The surface covered here is a patch of mixed character on HycH, a formate hydrogenlyase maturation protein from Pseudomonadota. It combines a greasy helix face and its neighboring loops, a loop rich in histidine and glycine, and the exposed edges of strands. The binder is a 76-residue minibinder of three helices. Every structure and every outcome below is a model's prediction, not a measurement, and experiments could disagree.

Target sequence: MSEIVFYQLRDKFLERAEDIPETAKEVVYHALAIGHHVGVFDCFRPMLRVDDATFDRLLDGLPAGEARRKLEGVKRFGEIMVDRTHTRLLASAFAEARASLDAESTAIVDRLGAALAAIEAEPAVYLMGRRLQ

Starting binder sequence: SLERELKRILREAERVVKRVYREAPNLSKAQYDFQMYLINELRKMLKSGKLTDKEIEELISFMQKFVRKHNEVLAQ

Predicted starting complex, target first:
């Protein structure tokens, strides 16, 4: 049974090339290239867990457009990153849809909306959405 | 010595990665594997005997940050 989990991360371990000693660069870059994962060296804290069917109902309740497509990416690609460049897009779609969502979808939107506010308040905060099998 | 200190930090890094993976399933298997890969490759470099003192100091600082980040997760 598939699940969608959103994780909140506060500081990235590796933000800039200067954070990596020269002697470690080849090893670090090899792991990043082979791993094909955002945050391969980060630890994530889960903040929201929903089953696939519940996530589908939320997606259906959002207006068609870029915000829905962004979140659909969790199912299509297996994972997405949400940072400050996405907060306005998602918050606007959540606000537009909220009055028409069922109670479970509304709770999810409110929790994700609080996370978007945290990203706006502190640029180092971001979310990772993943589909777990 | 600096070599002993780097050995110590790499042992601690291994312990916290394993603990985070076991106790707080916040790492995927891929993350676990590549974090262990990092630790093991740095061990190989240290064993080679080819690292300068400055390089060892830089690796200690780097891996101290790595350990601190994992401990912050465990403390939550």
């Amino acid at each position: 049974m598939s699940e969608i989990v959103f994780y909140q991360l506060r500081d990235k371990f590796l933000e800039r090339a200067e954070d990596i000693p020269e002697t470690a660069k080849e090893v670090v870059y090899h792991a990043l290239a082979i791993g094909h994962h955002v945050g391969v060296f980060d630890c994530f804290r889960p903040m929201l867990r929903v089953d696939d069917a519940t996530f589908d109902r939320l997606l259906d309740g959002l207006p068609a457009g870029e915000a829905r497509r962004k979140l659909e990416g969790v199912k299509r690609f297996g994972e997405i990153m949400v940072d400050r460049t996405h907060t306005r897009l998602l918050a606007s779609a959540f606000a537009e849809a909220r009055a028409s969502l069922d109670a479970e979808s509304t709770a999810i939107v409110d929790r994700l909306g609080a996370a978007l506010a945290a990203i706006e308040a502190e640029p180092a905060v971001y979310l990772m959405g993943r589909r777990l099998q | 010595s600096l070599e002993r200190e780097l050995k110590r930090i790499l042992r601690e890094a291994e312990r916290v990665v394993k603990r985070v993976y076991r106790e707080a399933p916040n790492l995927s298997k891929a993350q676990y594997d590549f974090q262990m890969y990092l630790i093991n490759e740095l061990r190989k470099m240290l064993k080679s005997g080819k690292l300068t003192d400055k390089e060892i100091e830089e690796l200690i600082s780097f891996m101290q940050k790595f350990v601190r980040k994992h401990n912050e997760v465990l403390a939550q």

In the starting model, the binder's helix 3 set Phe62 and Phe66 against the target's Phe13, with Phe62 also reaching Leu14, Pro21 and Val28. Helix 2 laid Phe34, Tyr37 and Leu38 along the target's helix face and the loop at Val40 and Phe41. The binder's Asn26, in the loop between helices 1 and 2, met the target strand at Phe44. This starting binder was the first incumbent, the design that each new one had to beat.

## Design 1: p.Glu41Arg + p.Glu55Lys + p.Phe66Leu

This design reversed two charges and replaced an aromatic ring, and its predicted affinity fell below the incumbent's. Glu41 on helix 2 had rested against the target's Val27, Glu55 on helix 3 against Thr23, and Phe66 on helix 3 against Phe13. The model gave no reliable placement for the variant, so its new contacts are unknown. Leucine cannot replace the ring-to-ring contact with Phe13, which may be part of the cost, but the three mutations were not separated.

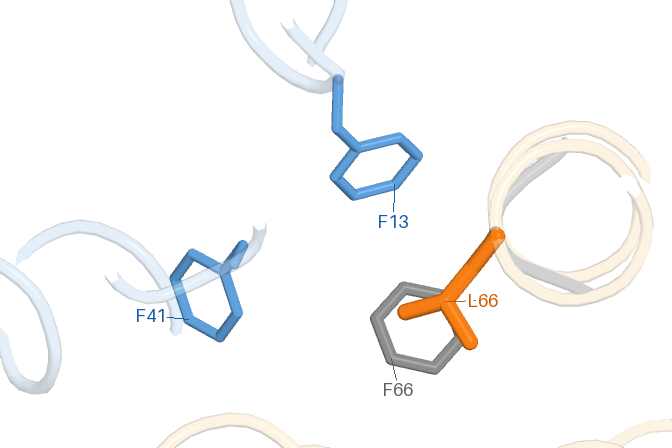
Binder mutation p.Phe66Leu laid onto the earlier pose, with the old side chain gray, the new one orange, and the target's Phe13 and Phe41 blue. Only one of the repeated predictions is pictured each time, with dashes for its possible hydrogen bonds; the description keeps to bonds found in a majority of the models.

## Design 2: p.Gln35Tyr + p.Glu41Val + p.Phe62Arg

The calculation strongly disfavored this combination. In the incumbent, Gln35 on helix 2 hydrogen-bonded through its side chain to the backbone of the target's Val40 and lay against Phe41, while Glu41 touched Val27. Phe62, on helix 3, filled a greasy pocket formed by Phe13, Leu14, Pro21 and Val28. Arginine brings charge and no aromatic ring to that pocket, a plausible reason for the large loss. No trustworthy pose emerged to test the idea.

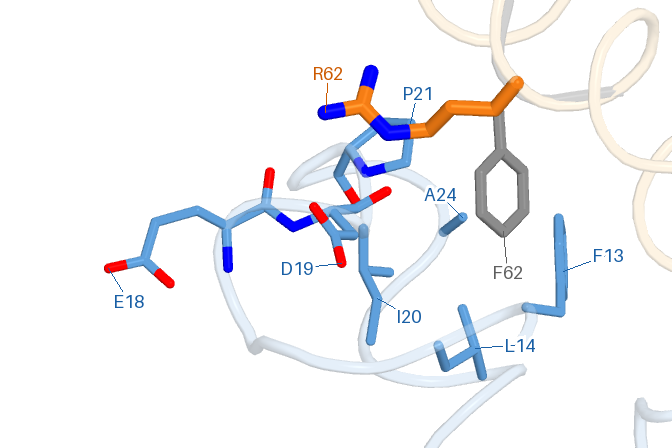
Binder mutation p.Phe62Arg laid onto the earlier pose, near the target's Phe13, Leu14 and Pro21.

## Design 3: p.Ala30Ser + p.Leu59Ile

Two modest substitutions were made here, and the modelled interface deteriorated severely. Ala30, near the start of helix 2, had only grazed the target's Val40. Leu59 on helix 3 had sat against Pro21. Serine adds a small polar group, and isoleucine is as greasy as leucine but differently branched. With the variant's pose unresolved, the known contacts do not explain so large a drop.

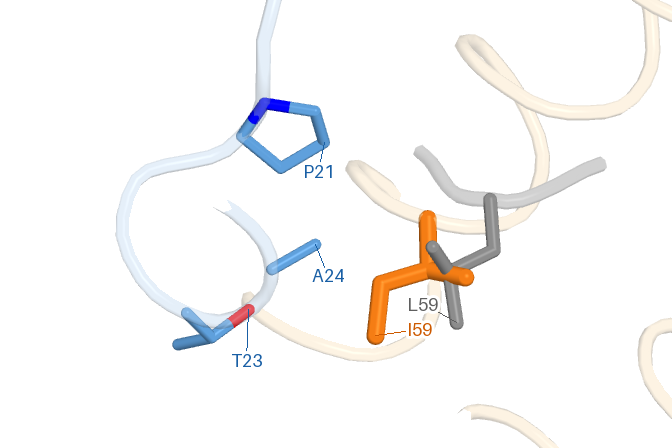
Binder mutation p.Leu59Ile near the target's Pro21, Thr23 and Ala24.

## Design 4: p.Leu27Phe + p.Leu59Lys + p.Gln76Ile

Predicted affinity dropped a long way with this trio. The incumbent's Leu27, in the loop before helix 2, packed on the target's Cys43; Leu59 packed on Pro21; and Gln76, at the chain's end, lay against Arg45. Lysine puts a charge where a nonpolar side chain had met proline, a likely handicap. Charge cannot be the whole story at position 59, however, since the uncharged isoleucine had also appeared in a poor design. The new arrangement could not be modelled with confidence.

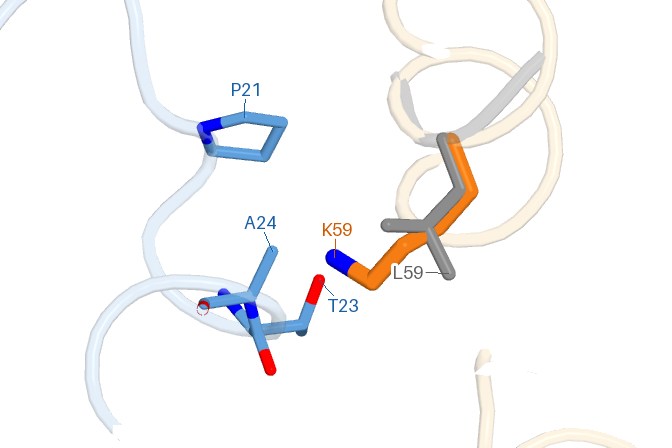
Binder mutation p.Leu59Lys laid onto the earlier pose, near the target's Pro21, Thr23 and Ala24.

## Design 5: p.Ser28Arg + p.Phe62Leu + p.Lys69Pro

The calculation placed this design far below the incumbent. Ser28, in the loop before helix 2, had made only marginal contact with the target's Arg130. Phe62 occupied its pocket of Phe13, Leu14, Pro21 and Val28. Lys69 on helix 3 packed on Phe13, and its side chain hydrogen-bonded to the backbone of Asp11. Proline commonly disrupts a helix, so p.Lys69Pro may have disturbed more than its own contacts. The uncertain pose leaves the three effects entangled.

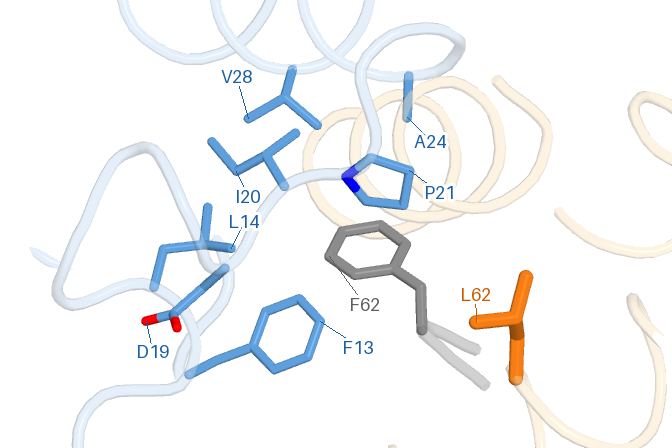
Binder mutation p.Phe62Leu laid onto the earlier pose, near the target's Phe13, Leu14, Pro21 and Val28.

## Design 6: p.Leu27Phe + p.Leu38Tyr + p.Phe66Leu

Here the modelled interface again deteriorated greatly. Leu27 had touched the target's Cys43, Leu38 on helix 2 had packed on Phe41, and Phe66 had packed on Phe13. The design enlarged two greasy side chains and shrank a third. Losing the aromatic partner for Phe13 could have contributed, but the model offered no dependable view of the replacements.

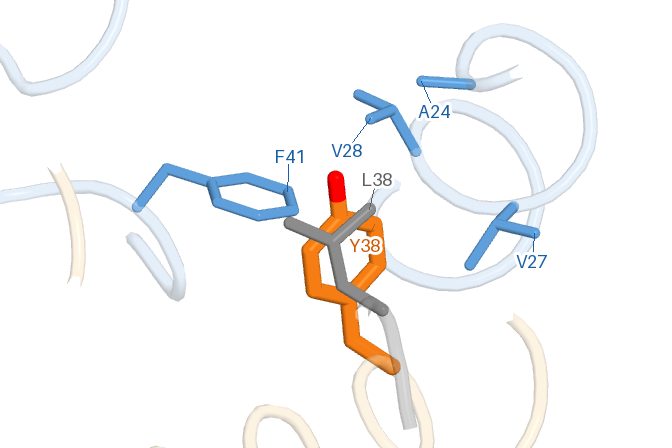
Binder mutation p.Leu38Tyr near the target's Ala24, Val27, Val28 and Phe41.

## Design 7: p.Glu41Lys + p.Phe66Leu

This pair was disfavored by the calculation, though less drastically than the previous design. Glu41 had contacted the target's Val27, and Phe66 had contacted Phe13. The result resembles that of Design 1, where position 41 also became positively charged and Phe66 became leucine. Because Glu55 was untouched this time, changing it is not required for a loss. The other two remain unseparated, and the variant's contacts were not resolved.

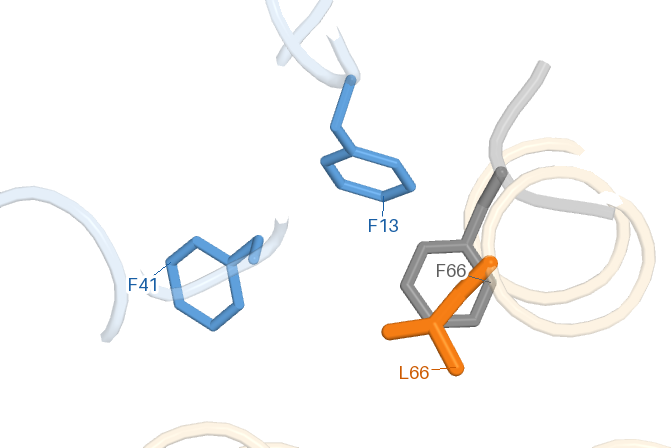
Binder mutation p.Phe66Leu near the target's Phe13 and Phe41.

## Design 8: p.Glu55Val + p.Phe62Pro + p.Lys65Asn

A steep fall in predicted affinity followed these three helix 3 mutations. Glu55 had lain against the target's Thr23, and Phe62 had filled the pocket around Phe13 and Pro21. Lys65 had packed on Phe13 while its side chain hydrogen-bonded to that residue's backbone. Proline at position 62 removes the aromatic ring and is also poorly suited to a helix, a probable double penalty. The model did not settle on a usable pose.

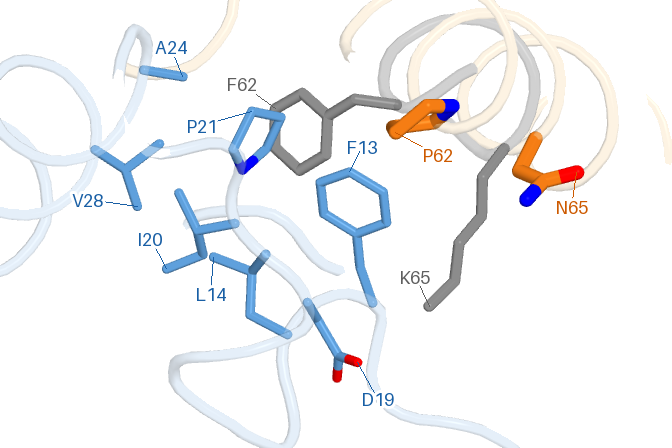
Binder mutations p.Phe62Pro and p.Lys65Asn laid onto the earlier pose, near the target's Phe13, Leu14, Pro21 and Val28.

## Design 9: p.Tyr37Phe + p.Leu42Ala

Both mutations trimmed helix 2, one by a hydroxyl and the other by most of a greasy side chain, and the calculation heavily disfavored the result. Tyr37 had packed on the target's Val27 and His30, with no hydrogen bond seen from its hydroxyl. Leu42 had only skimmed Ala24. These contacts do not account for the size of the loss, and the variant's own pose was too uncertain to help.

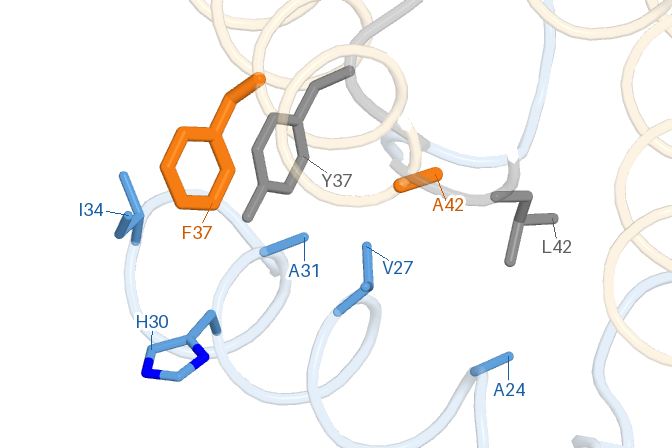
Binder mutations p.Tyr37Phe and p.Leu42Ala near the target's Ala24, Val27, His30, Ala31 and Ile34.

## Design 10: p.Asn26Met + p.Phe34Met + p.Glu58Ile

With this design the modelled interface deteriorated, by a plain rather than a large margin. Asn26 had used its side chain to hydrogen-bond to the backbone of the target's Phe44 and had packed on Pro46. Phe34 on helix 2 had nestled among Ala31, Ile34, Gly35 and Val40, and Glu58 on helix 3 had touched Pro21. Methionine is greasy but lacks phenylalanine's flat ring, so position 34 may have filled its site less well. No confident new contacts were available.

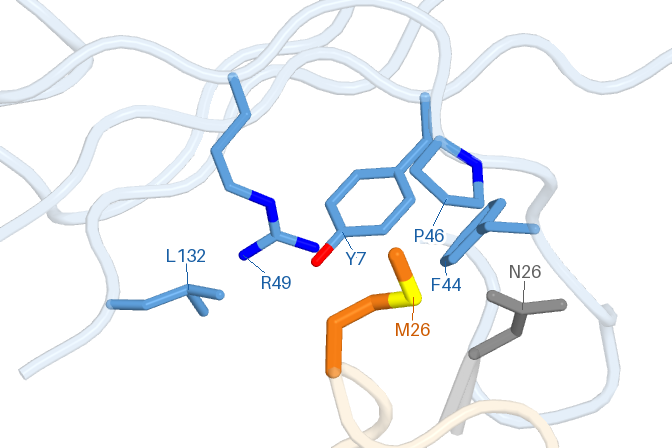
Binder mutation p.Asn26Met laid onto the earlier pose, near the target's Tyr7, Phe44 and Pro46.

## Design 11: p.Tyr37Lys + p.Phe62Leu

Predicted affinity fell heavily once more. Tyr37 had rested on the target's Val27 and His30, and Phe62 on Phe13, Leu14, Pro21 and Val28. As in Design 5, phenylalanine 62 gave way to leucine, which is greasy but smaller and not aromatic; that may leave the pocket underfilled. The partner mutation, which swapped an aromatic ring for a charge, could equally have mattered. The pose remained unclear.

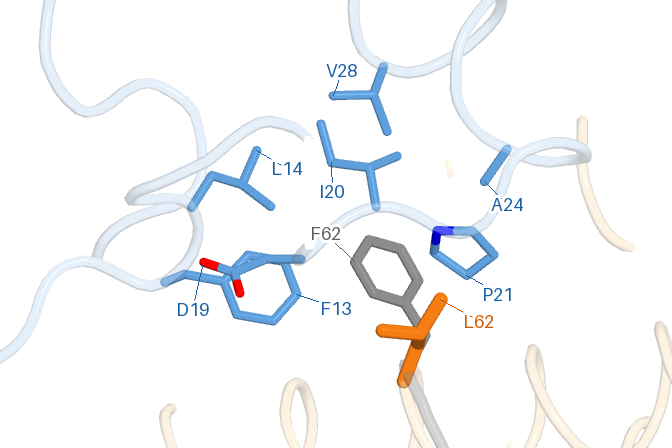
Binder mutation p.Phe62Leu laid onto the earlier pose, near the target's Phe13, Leu14, Pro21 and Val28.

## Design 12: p.Pro25Gly + p.Lys29Arg + p.Ala30Glu

The modelled interface improved greatly, and this design became the incumbent. Pro25 and Lys29 had made no steady contact, and Ala30 had barely met the target's Val40. Now the backbone of Gly25 hydrogen-bonded to Tyr7 and Arg130, and that of Arg29 to Glu79. Glu30 packed on Gly35 and His36, and its side chain hydrogen-bonded to the backbone of His36 and to His37. Nearby, the binder's Tyr21 and Ala24 gained backbone hydrogen bonds to Arg130 and Tyr7, while Glu58 lost Pro21. Glutamate's length and acidity probably suit the histidine loop, but the gain belongs to all three mutations together.

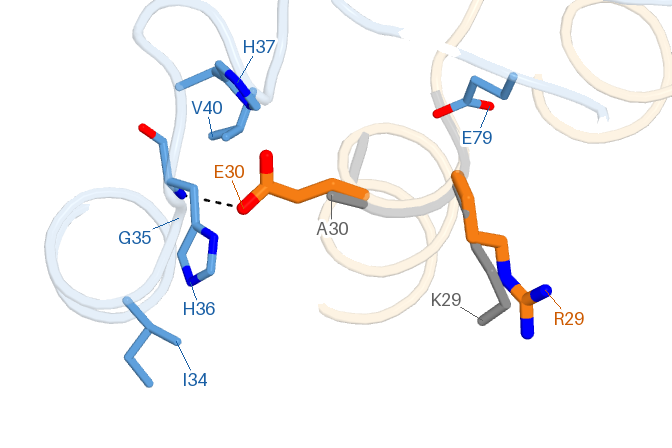
Binder mutations p.Ala30Glu and p.Lys29Arg in the new pose, with the old binder laid over it, near the target's Gly35, His36, His37 and Glu79.

## Design 13: p.Asn26Ala + p.His70Arg

Measured against the new incumbent, this pair raised predicted affinity and was carried forward. Ala26 gave up the asparagine side chain's hydrogen bond to the backbone of the target's Phe44, but kept the backbone-to-backbone pairing there and the contact with Tyr7. On helix 3, Arg70 still packed on Cys43 and added a side-chain hydrogen bond to the backbone of Phe41, which arginine's greater reach may explain. Elsewhere, Val73 lost contact with Asp11, and Gln76 its hydrogen bond to Arg45. Which mutation drove the gain is unknown.

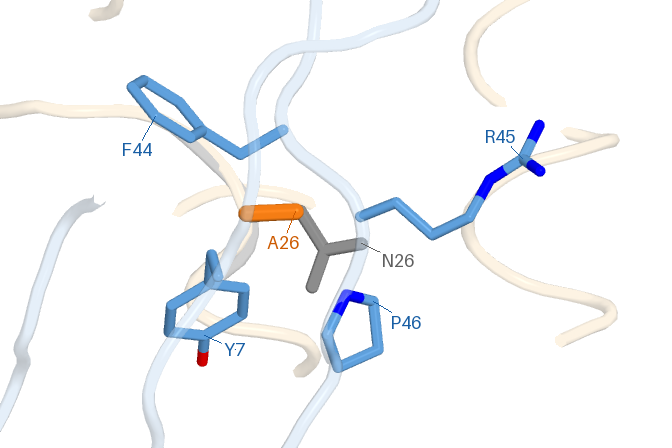
Binder mutation p.Asn26Ala near the target's Tyr7, Phe44, Arg45 and Pro46.

## Design 14: p.Lys7Glu + p.Arg19Lys + p.Arg68Lys

The calculation favored this design, which replaced the incumbent. Positions 7 and 19 lie on helix 1 and position 68 on helix 3, and none had a steady target contact before or after. One charge was reversed and two were kept. The only recorded change at the interface was a loss, the binder's Lys69 no longer packing on the target's Asp11. The contacts therefore do not explain the improvement.

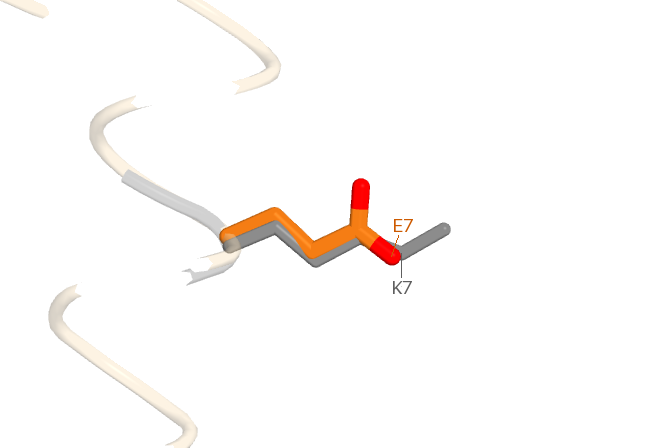
Binder mutation p.Lys7Glu, with no target residue close enough to be drawn.

## Design 15: p.Ala24Val + p.Glu30Asp

This design lost predicted affinity, so the incumbent stayed. Val24, at the end of helix 1, kept the backbone hydrogen bond to the target's Tyr7. Asp30 still hydrogen-bonded to His36 and its backbone, but lost the backbone of His37 and its packing on Gly35 and Val40. Aspartate has the same charge as glutamate on a shorter side chain, which fits the reduced reach. The binder's Ser28 and Gln31 picked up His37, though Ser28 let go of Met81.

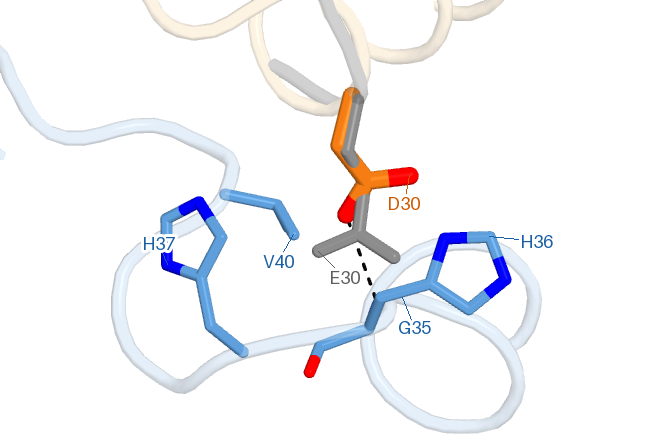
Binder mutation p.Glu30Asp near the target's Gly35, His36, His37 and Val40.

## Design 16: p.Ala26Gln + p.Phe34Ile + p.Glu58Arg

The modelled interface deteriorated sharply, even though many contacts survived. Gln26 kept its backbone pairing with the target's Phe44 but exchanged Tyr7 for packing on Phe44 and Arg45. Ile34 held Ala31, Ile34 and Val40, lost Gly35 and gained Phe41. Arg58 packed on Pro21 more firmly than glutamate had. Losing the ring at position 34 may have hurt, yet the contacts alone do not account for so large a fall.

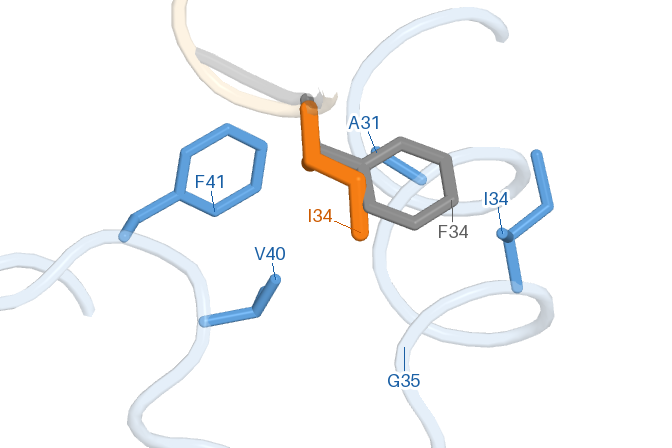
Binder mutation p.Phe34Ile in the new pose, with the old binder laid over it, near the target's Ala31, Ile34, Gly35, Val40 and Phe41.

## Design 17: p.Ala26Ile + p.Leu27Val + p.Phe62Ile

All three mutations kept to greasy side chains, and the calculation still strongly disfavored them. Ala26 had touched the target's Tyr7 and paired with the backbone of Phe44. Leu27 had packed on Cys43, with its backbone hydrogen-bonded to Arg130, and Phe62 had packed on Phe13, Leu14 and Pro21. Isoleucine lacks the ring that phenylalanine offered that pocket, one possible cause. The variant's pose was not predicted reliably.

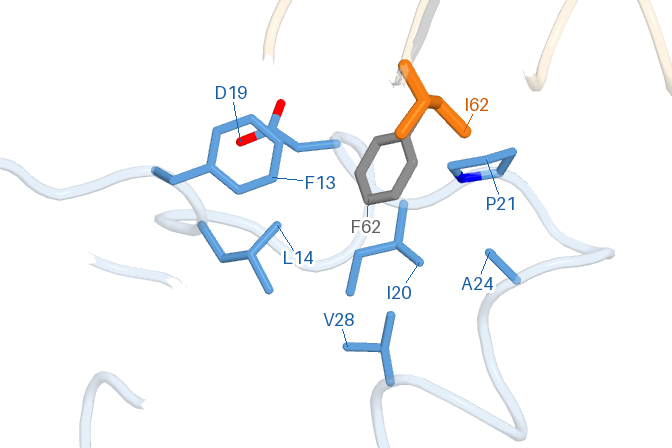
Binder mutation p.Phe62Ile laid onto the earlier pose, near the target's Phe13, Leu14, Pro21 and Val28.

## The best design

Design 14 finished as the overall best, with a predicted interface far better than the starting binder's.

Final binder sequence: SLERELERILREAERVVKKVYREAGALSREQYDFQMYLINELRKMLKSGKLTDKEIEELISFMQKFVKKRNEVLAQ

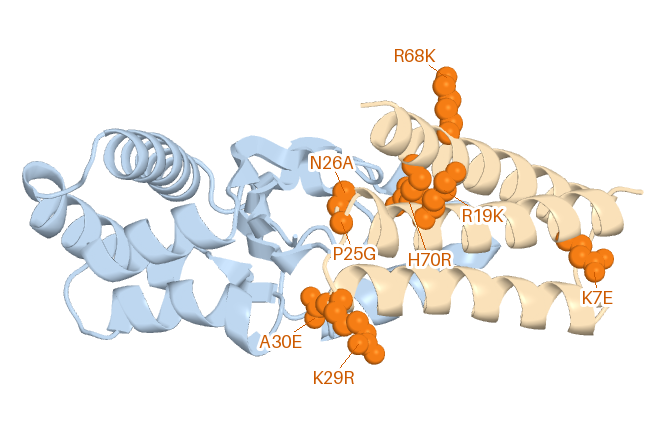
The whole final complex, with the target pale blue, the binder pale orange, and side chains that differ from the start shown as orange spheres.

## What this target wants from a binder

The predictions favor aromatic side chains on the greasy surface. Phe62 stands out: arginine, leucine, proline and isoleucine there all appeared in designs that fell far, though always with other mutations. Phe66 and Phe34 follow the same pattern with fewer replacements tried. Leucine at 27 and 59 and tyrosine at 37 also look worth keeping, on similarly shared evidence.

Facing the histidine loop, the predictions favor a long acidic side chain at position 30; glutamate came in with the largest gain, and the shorter aspartate accompanied a loss. At the strand edge, they favor glycine at 25 and a small alanine at 26, where backbone hydrogen bonds do much of the work. Arginine at 70 appears useful for reaching the backbone of the target's Phe41.

What the predictions advise against is charge or proline in the Phe62 pocket, and bulkier side chains at position 26. The improvement from residues 7, 19 and 68, which touch nothing on the target, is a reminder that contacts do not explain every predicted gain.